# Designing a minibinder for a DUF5626 domain-containing protein

The target is a DUF5626 domain-containing protein from Lactobacillaceae, possibly a single domain of a longer chain. The site considered here comprises several strands, their neighbouring loops and a stretch of helix, and it mixes nonpolar, polar and charged residues.

Target sequence: MKTKRIIATALLTAGLGLSAISTNANALSWHKGTPRVLRGYWDNNKAKDELQISSKLIYVIPYGGASVSPVKSIKYRYVGYHTYQYKQGLYTGKIKLSTNHHYVKFQGISGLFAKK

The starting design is a helical minibinder of 63 residues that cannot be placed on the target with confidence.

Starting sequence: SEYEEAKKKAQDELKKIQELLEKVKEAKKAGDAAKEEEFKEKLSNAVFFFLRALLKMLRAFAQ

All structures and outcomes described here are computed predictions, unverified by experiment. Each mutant is made from the best design so far, called the baseline, and compared with it. Changes always refer to the binder.

1. R52A+L55A is predicted to bind more weakly than the starting design. Both changes cut long side chains on the binder's second helix back to a methyl group. Neither design has a reliable placement on the target, so no contact explains the loss. The starting design remains the baseline.

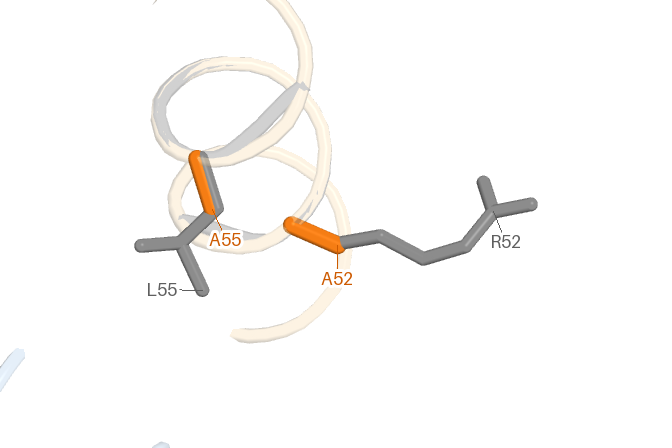
R52A+L55A, with the old binder overlaid on the new pose, old side chains in gray and new ones in orange; target residues, blue in close-ups, are too distant to appear here. Here and below, any dashes link polar atoms that lie close in one sampled model; the text counts only contacts that most of the models share.

2. N45L+F48I leaves a weaker predicted binder and is set aside. On the second helix, a polar amide becomes nonpolar and an aromatic ring becomes a branched aliphatic group. The binding geometry is uncertain before and after, and the effects of the two changes cannot be separated.

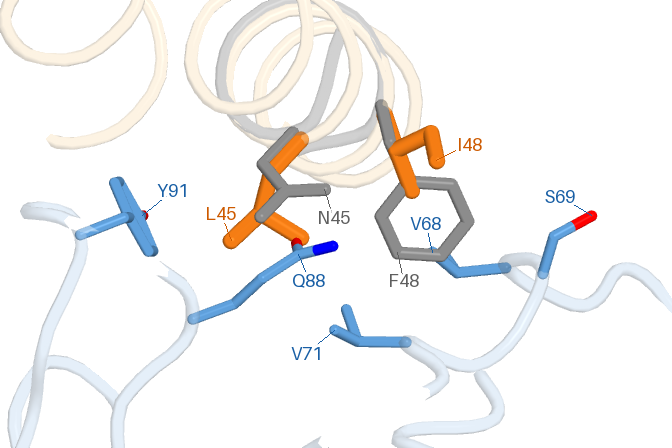
N45L+F48I, with the old binder overlaid on the new pose, beside target Val68, Ser69, Val71, Gln88 and Tyr91.

3. Under E2N+F48I, the interface is expected to weaken, so the baseline stands. The first helix loses a negative charge and the second loses a ring, again without a dependable pose. This mutant shares F48I with the previous one, which suggests that binder Phe48 is useful, although neither tests it alone.

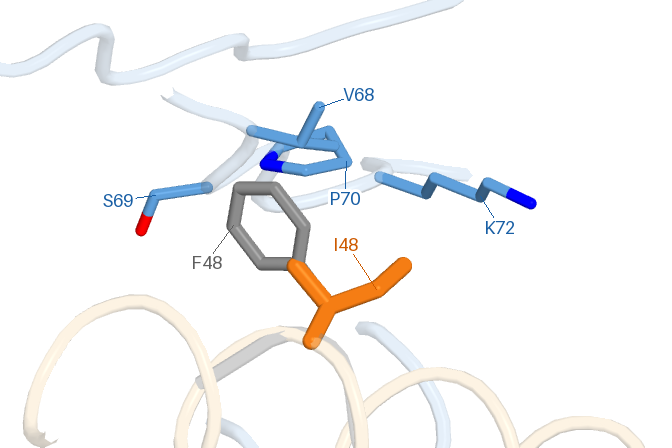
F48I, with the old binder overlaid on the new pose, beside target Val68, Ser69, Pro70 and Lys72.

4. Once S44A+R59E is made, the binder is predicted to grip about as tightly as the baseline. Removing a hydroxyl and reversing a charge on the second helix leave the placement unresolved, so the result says little about what either position needs. Neither change is kept.

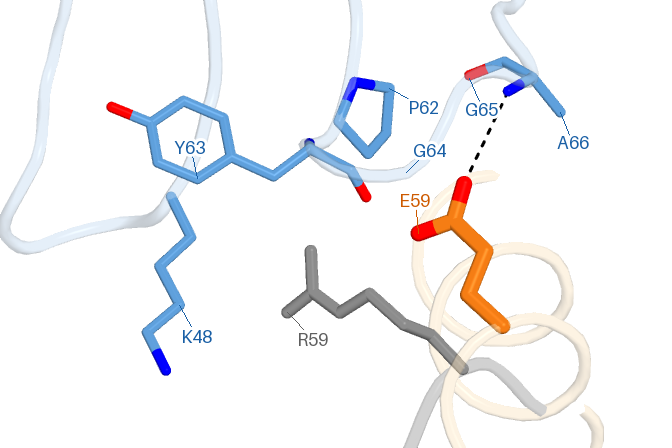
R59E with target Lys48 and Pro62 through Ala66.

5. The computed binding outcome for S44T+N45F+F48L is a loss, and the mutant is dropped. The binder gains a methyl group at position 44 and a ring at 45, while giving up the ring at 48. There are no trustworthy contacts to interpret, but replacing binder Phe48 with an aliphatic residue once more accompanies a poorer result.

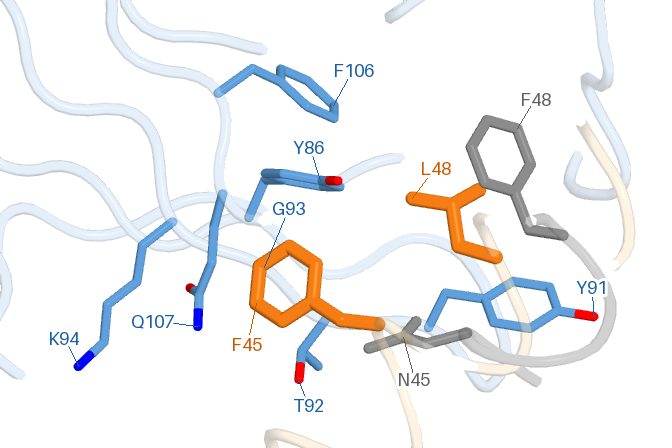
N45F+F48L with target Tyr86, Tyr91, Thr92, Phe106 and Gln107.

6. R52Y+L55A improves predicted binding and becomes the baseline. The binder now takes a well-defined position. Its Tyr52 hydrogen-bonds to target Asp49 and lies against that residue and target Val60, Val68 and Ile109, while binder Ala55 only grazes target Val68. Tyrosine suits such a mixed patch, offering a ring to the nonpolar side chains and a hydroxyl to the carboxylate. Mutant 1 differs only in having alanine at position 52, so the advantage over that mutant belongs to tyrosine. The contribution of L55A is unknown.

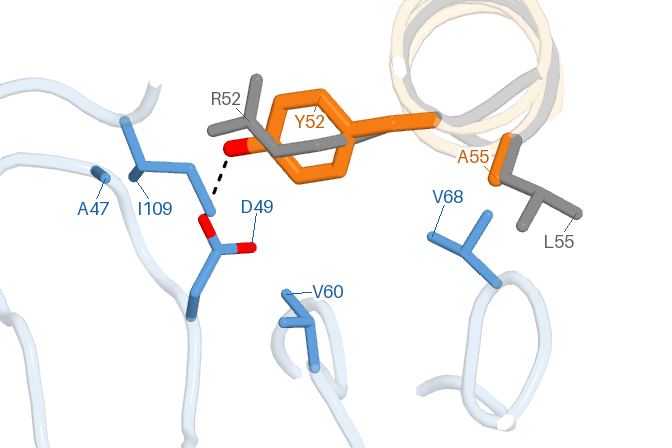
R52Y+L55A, with the old binder overlaid on the new pose, beside target Ala47, Asp49, Val60, Val68 and Ile109.

7. K40Q+F49Q is expected to bind more weakly and is not retained. In the baseline, binder Lys40 has no persistent partner on the target, whereas binder Phe49 rests on target Gly108. With glutamine at both positions, the pose becomes uncertain again. Glycine leaves its backbone accessible to a neighbouring side chain, and losing the nonpolar cover there is a plausible cause.

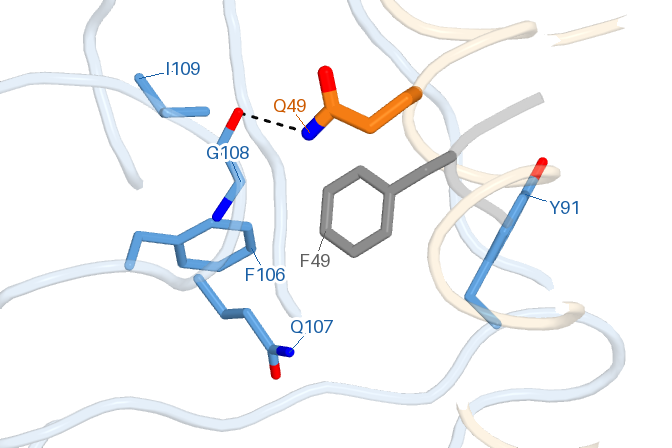
F49Q with target Tyr91 and Phe106 through Ile109.

8. N45L+F49L+L51D yields a far stronger predicted binder, and all three changes enter the baseline. Binder Asn45 had touched target Tyr91 and hydrogen-bonded to the backbone of target Thr92; leucine instead leans on target Gln107. Binder Leu49 preserves the contact with target Gly108. Binder Leu51 had only brushed target Val68, but aspartate sits against target Tyr91 and hydrogen-bonds to it, a natural pairing of carboxylate and phenol.

Nearby contacts rearrange too. Binder Glu41 switches its salt bridge from target Lys87 to Arg77, binder Ser44 moves from target Tyr91 to Thr92, and binder Val47 meets target Tyr91. The gain may reflect a better fit around this tyrosine, though no single change can claim it.

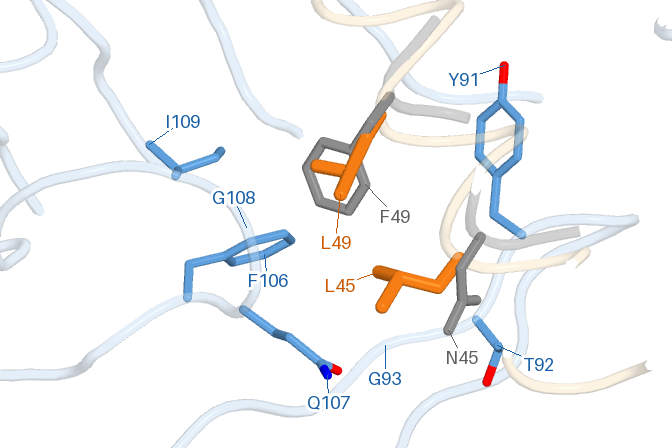
N45L+F49L with target Tyr91 through Gly93 and Phe106 through Ile109.

9. Under E41D+L45R+R59Y, the modelled interface becomes far weaker, and the baseline holds. The shorter acid at binder position 41 pairs with target Lys87 in place of Arg77. Binder Arg45 retains the contact with target Gln107 and also reaches Thr92 and Gly93. Binder Tyr59 lies on target Tyr63 and Gly64, giving up arginine's hydrogen bond to the Tyr63 backbone. The exchanged salt bridge or the cost of confining a charge at position 45 could be responsible.

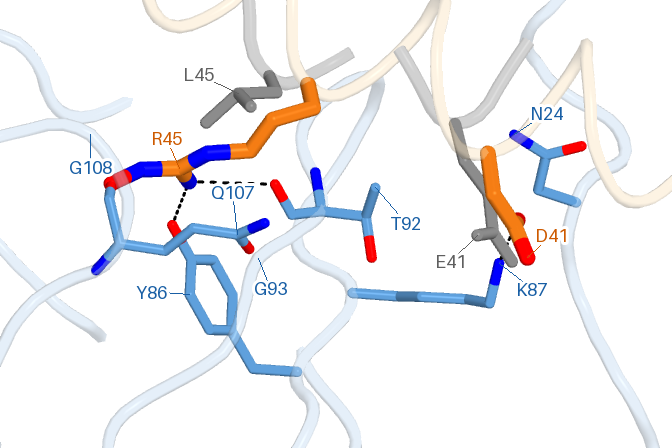
E41D+L45R with target Tyr86, Lys87, Thr92, Gly93 and Gln107.

10. With L45I+L49Y, the binder is expected to grip far more loosely than the baseline. The leucines had rested on target Gln107 and Gly108, and their replacement leaves no reliable pose. Isoleucine branches closer to the backbone, and tyrosine adds bulk and a hydroxyl, so either might fit this loop poorly. A ring at binder position 49 is not necessarily the problem, since phenylalanine was accommodated earlier. Both leucines stay.

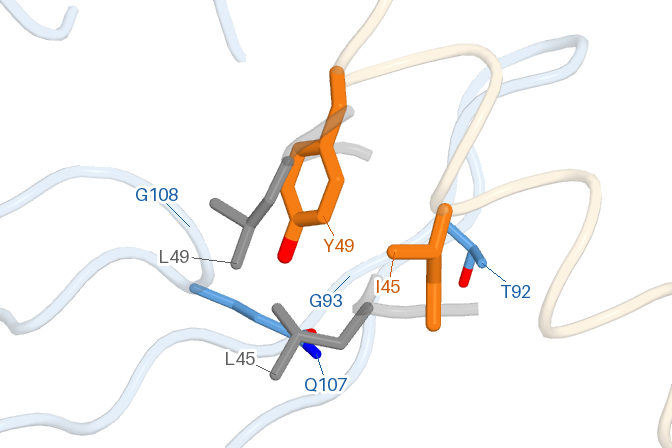
L45I+L49Y with target Thr92, Gly93, Gln107 and Gly108.

11. The predicted binding outcome for R59L+F61L is a gain, and both changes are carried forward. Binder Arg59 had hydrogen-bonded to the backbone of target Tyr63. Leucine instead settles against target Pro62 and Gly64, and the pose shifts. A proline ring and an open glycine backbone may suit a nonpolar partner better than a flexible, charged one. Binder position 61 has no lasting target contact with either side chain, but an indirect contribution cannot be excluded.

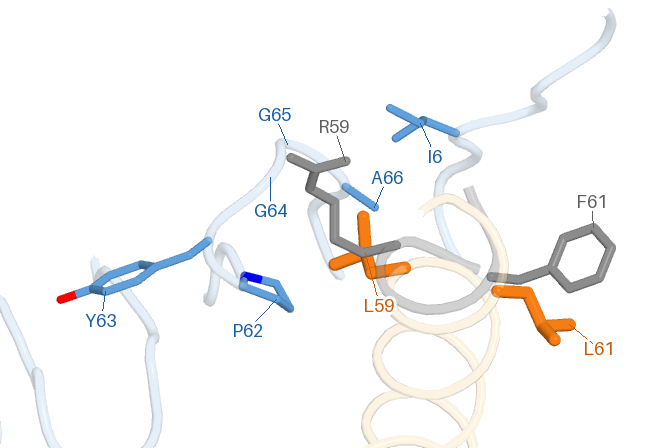
R59L+F61L with target Ile6 and Pro62 through Ala66.

12. K9V+Q18I+S44M does essentially nothing to predicted binding and is not adopted. On the binder's first helix, position 9 loses a glancing contact with target Gly108, and position 18 remains unengaged. Binder Ser44 had touched target Thr92 and hydrogen-bonded to the backbone of target Leu90. Methionine gives up that bond and spreads across target Lys87, Leu90, Tyr91 and Thr92. Binder Glu37 also gains a salt bridge to target Lys87, and binder Phe48 reaches target Ile109. These additions may merely offset what is lost.

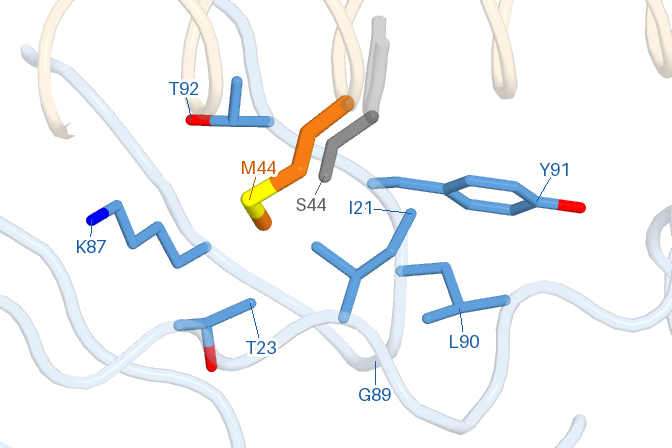
S44M with target Ile21, Thr23, Lys87, Leu90, Tyr91 and Thr92.

13. V47I+F50Y leaves predicted binding about the same, and the baseline stays. Binder Val47 lies against target Leu18 and Tyr91, whereas isoleucine keeps only the tyrosine contact. Binder Phe50 meets target Leu12, but its replacement has no steady partner. The contacts with these two target leucines therefore appear dispensable.

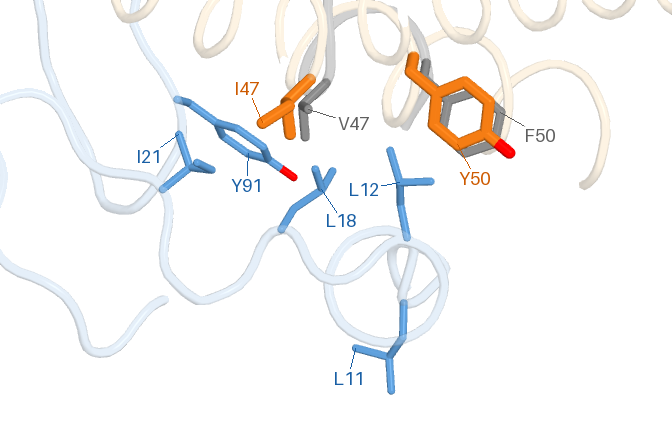
V47I+F50Y with target Leu11, Leu12, Leu18, Ile21 and Tyr91.

14. E41H+A55T makes a far weaker predicted binder and is discarded. Binder His41 rests on target Thr92 and lacks glutamate's salt bridge to target Arg77. Binder Thr55 presses on target Val68, which alanine only skimmed. Elsewhere, binder Ser44 loses its packing against target Thr92, and binder Asp51 loses both its hydrogen bond and its packing with target Tyr91. The missing charge pair or the added bulk may disturb the helix enough to break these contacts between the two changed positions.

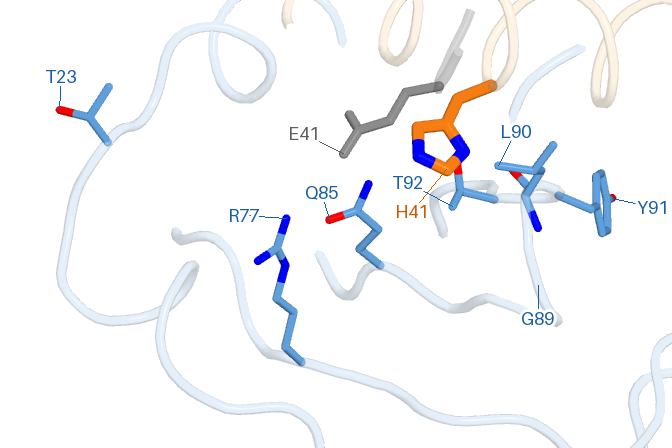
E41H with target Arg77, Gln85, Leu90, Tyr91 and Thr92.

15. Under L45F+A55L, the interface is predicted to become far weaker, so neither change is kept. Binder Phe45 touches target Thr92 as well as Gln107. Binder Leu55 reaches target Pro62, Ala66 and Ser67 in place of alanine's light contact with Val68. Meanwhile, binder Phe48 loses contact with target Val60. The larger side chains may find new neighbours at the expense of a close fit in the middle of the interface.

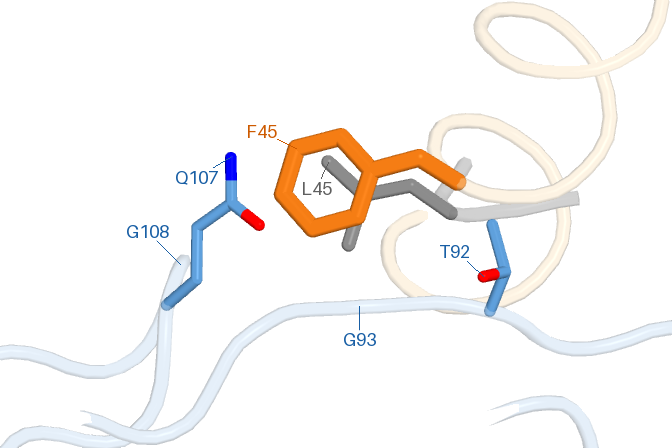
L45F with target Thr92, Gly93, Gln107 and Gly108.

16. Once L43K+F50Y is made, the modelled grip is about as tight as that of the baseline, which is retained. Binder Leu43 and Phe50 had met target Ile21 and Leu12, respectively, and neither replacement holds a steady contact. The pose shifts and binder Val47 leaves target Leu18, while binder Glu37 pairs with target Lys87 and binder Phe48 gains target Ile109. As in mutant 13, contacts with the target's N-terminal region seem expendable, although the new ones may compensate here.

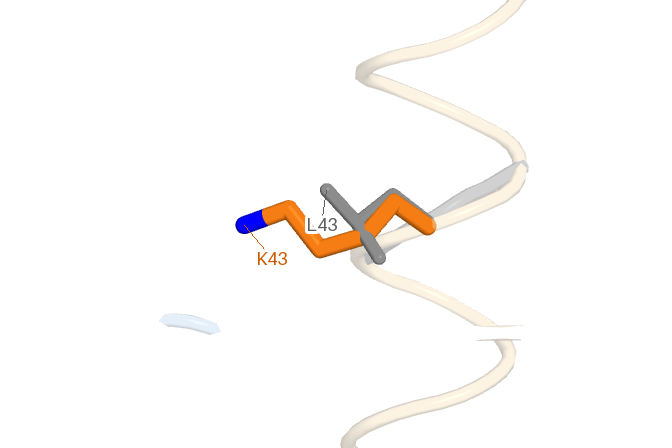
L43K, with the old binder overlaid on the new pose and no target residue near enough to be drawn.

The best design overall is mutant 11, which carries N45L+F49L+L51D+R52Y+L55A+R59L+F61L relative to the start. It is predicted to bind far better than the starting design, and its interface is modelled with confidence.

Final sequence: SEYEEAKKKAQDELKKIQELLEKVKEAKKAGDAAKEEEFKEKLSLAVFLFDYALAKMLLALAQ

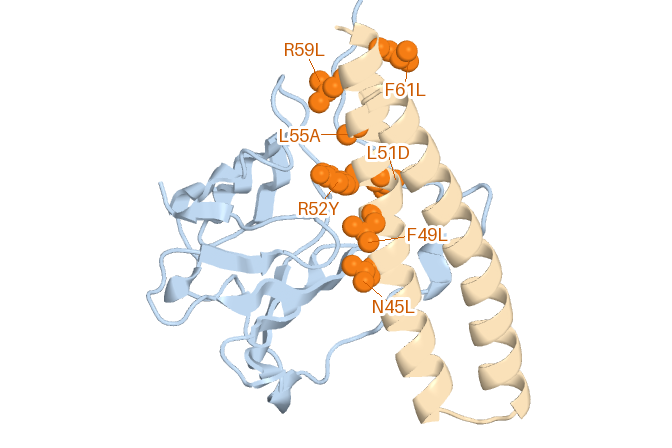
The final complex, with the target in pale blue, the binder in pale orange and the side chains that differ from the start as orange spheres.

The predictions favor an interface carried by the binder's second helix, with two aromatic residues at its centre. Binder Tyr52 has the most direct support, combining a hydrogen bond to target Asp49 with nonpolar packing. Binder Phe48 lies among target Val60, Val68, Tyr91 and Phe106, and every mutant replacing it is predicted to fare worse, though always alongside other changes and before a pose is established.

Around this centre, the favored polar pairs are binder Asp51 with target Tyr91 and binder Glu41 with target Arg77. Binder Lys56, never varied, adds a salt bridge to target Asp49 and hydrogen bonds to the adjacent backbone. Leucines at binder positions 45, 49 and 59 cover target Gln107, Gly108 and the Pro62 region, respectively, and a small alanine is favored at 55. Binder positions 43, 44, 47 and 50 appear more tolerant.

The predictions argue against losing the ring at binder position 48 or 52, replacing Glu41 or Leu45, adding a polar group at 49, or enlarging Ala55. Most of these cautions rest on combined changes, but together they suggest that preserving the fit around target Asp49, Val60 and Tyr91 matters more than reaching additional surface.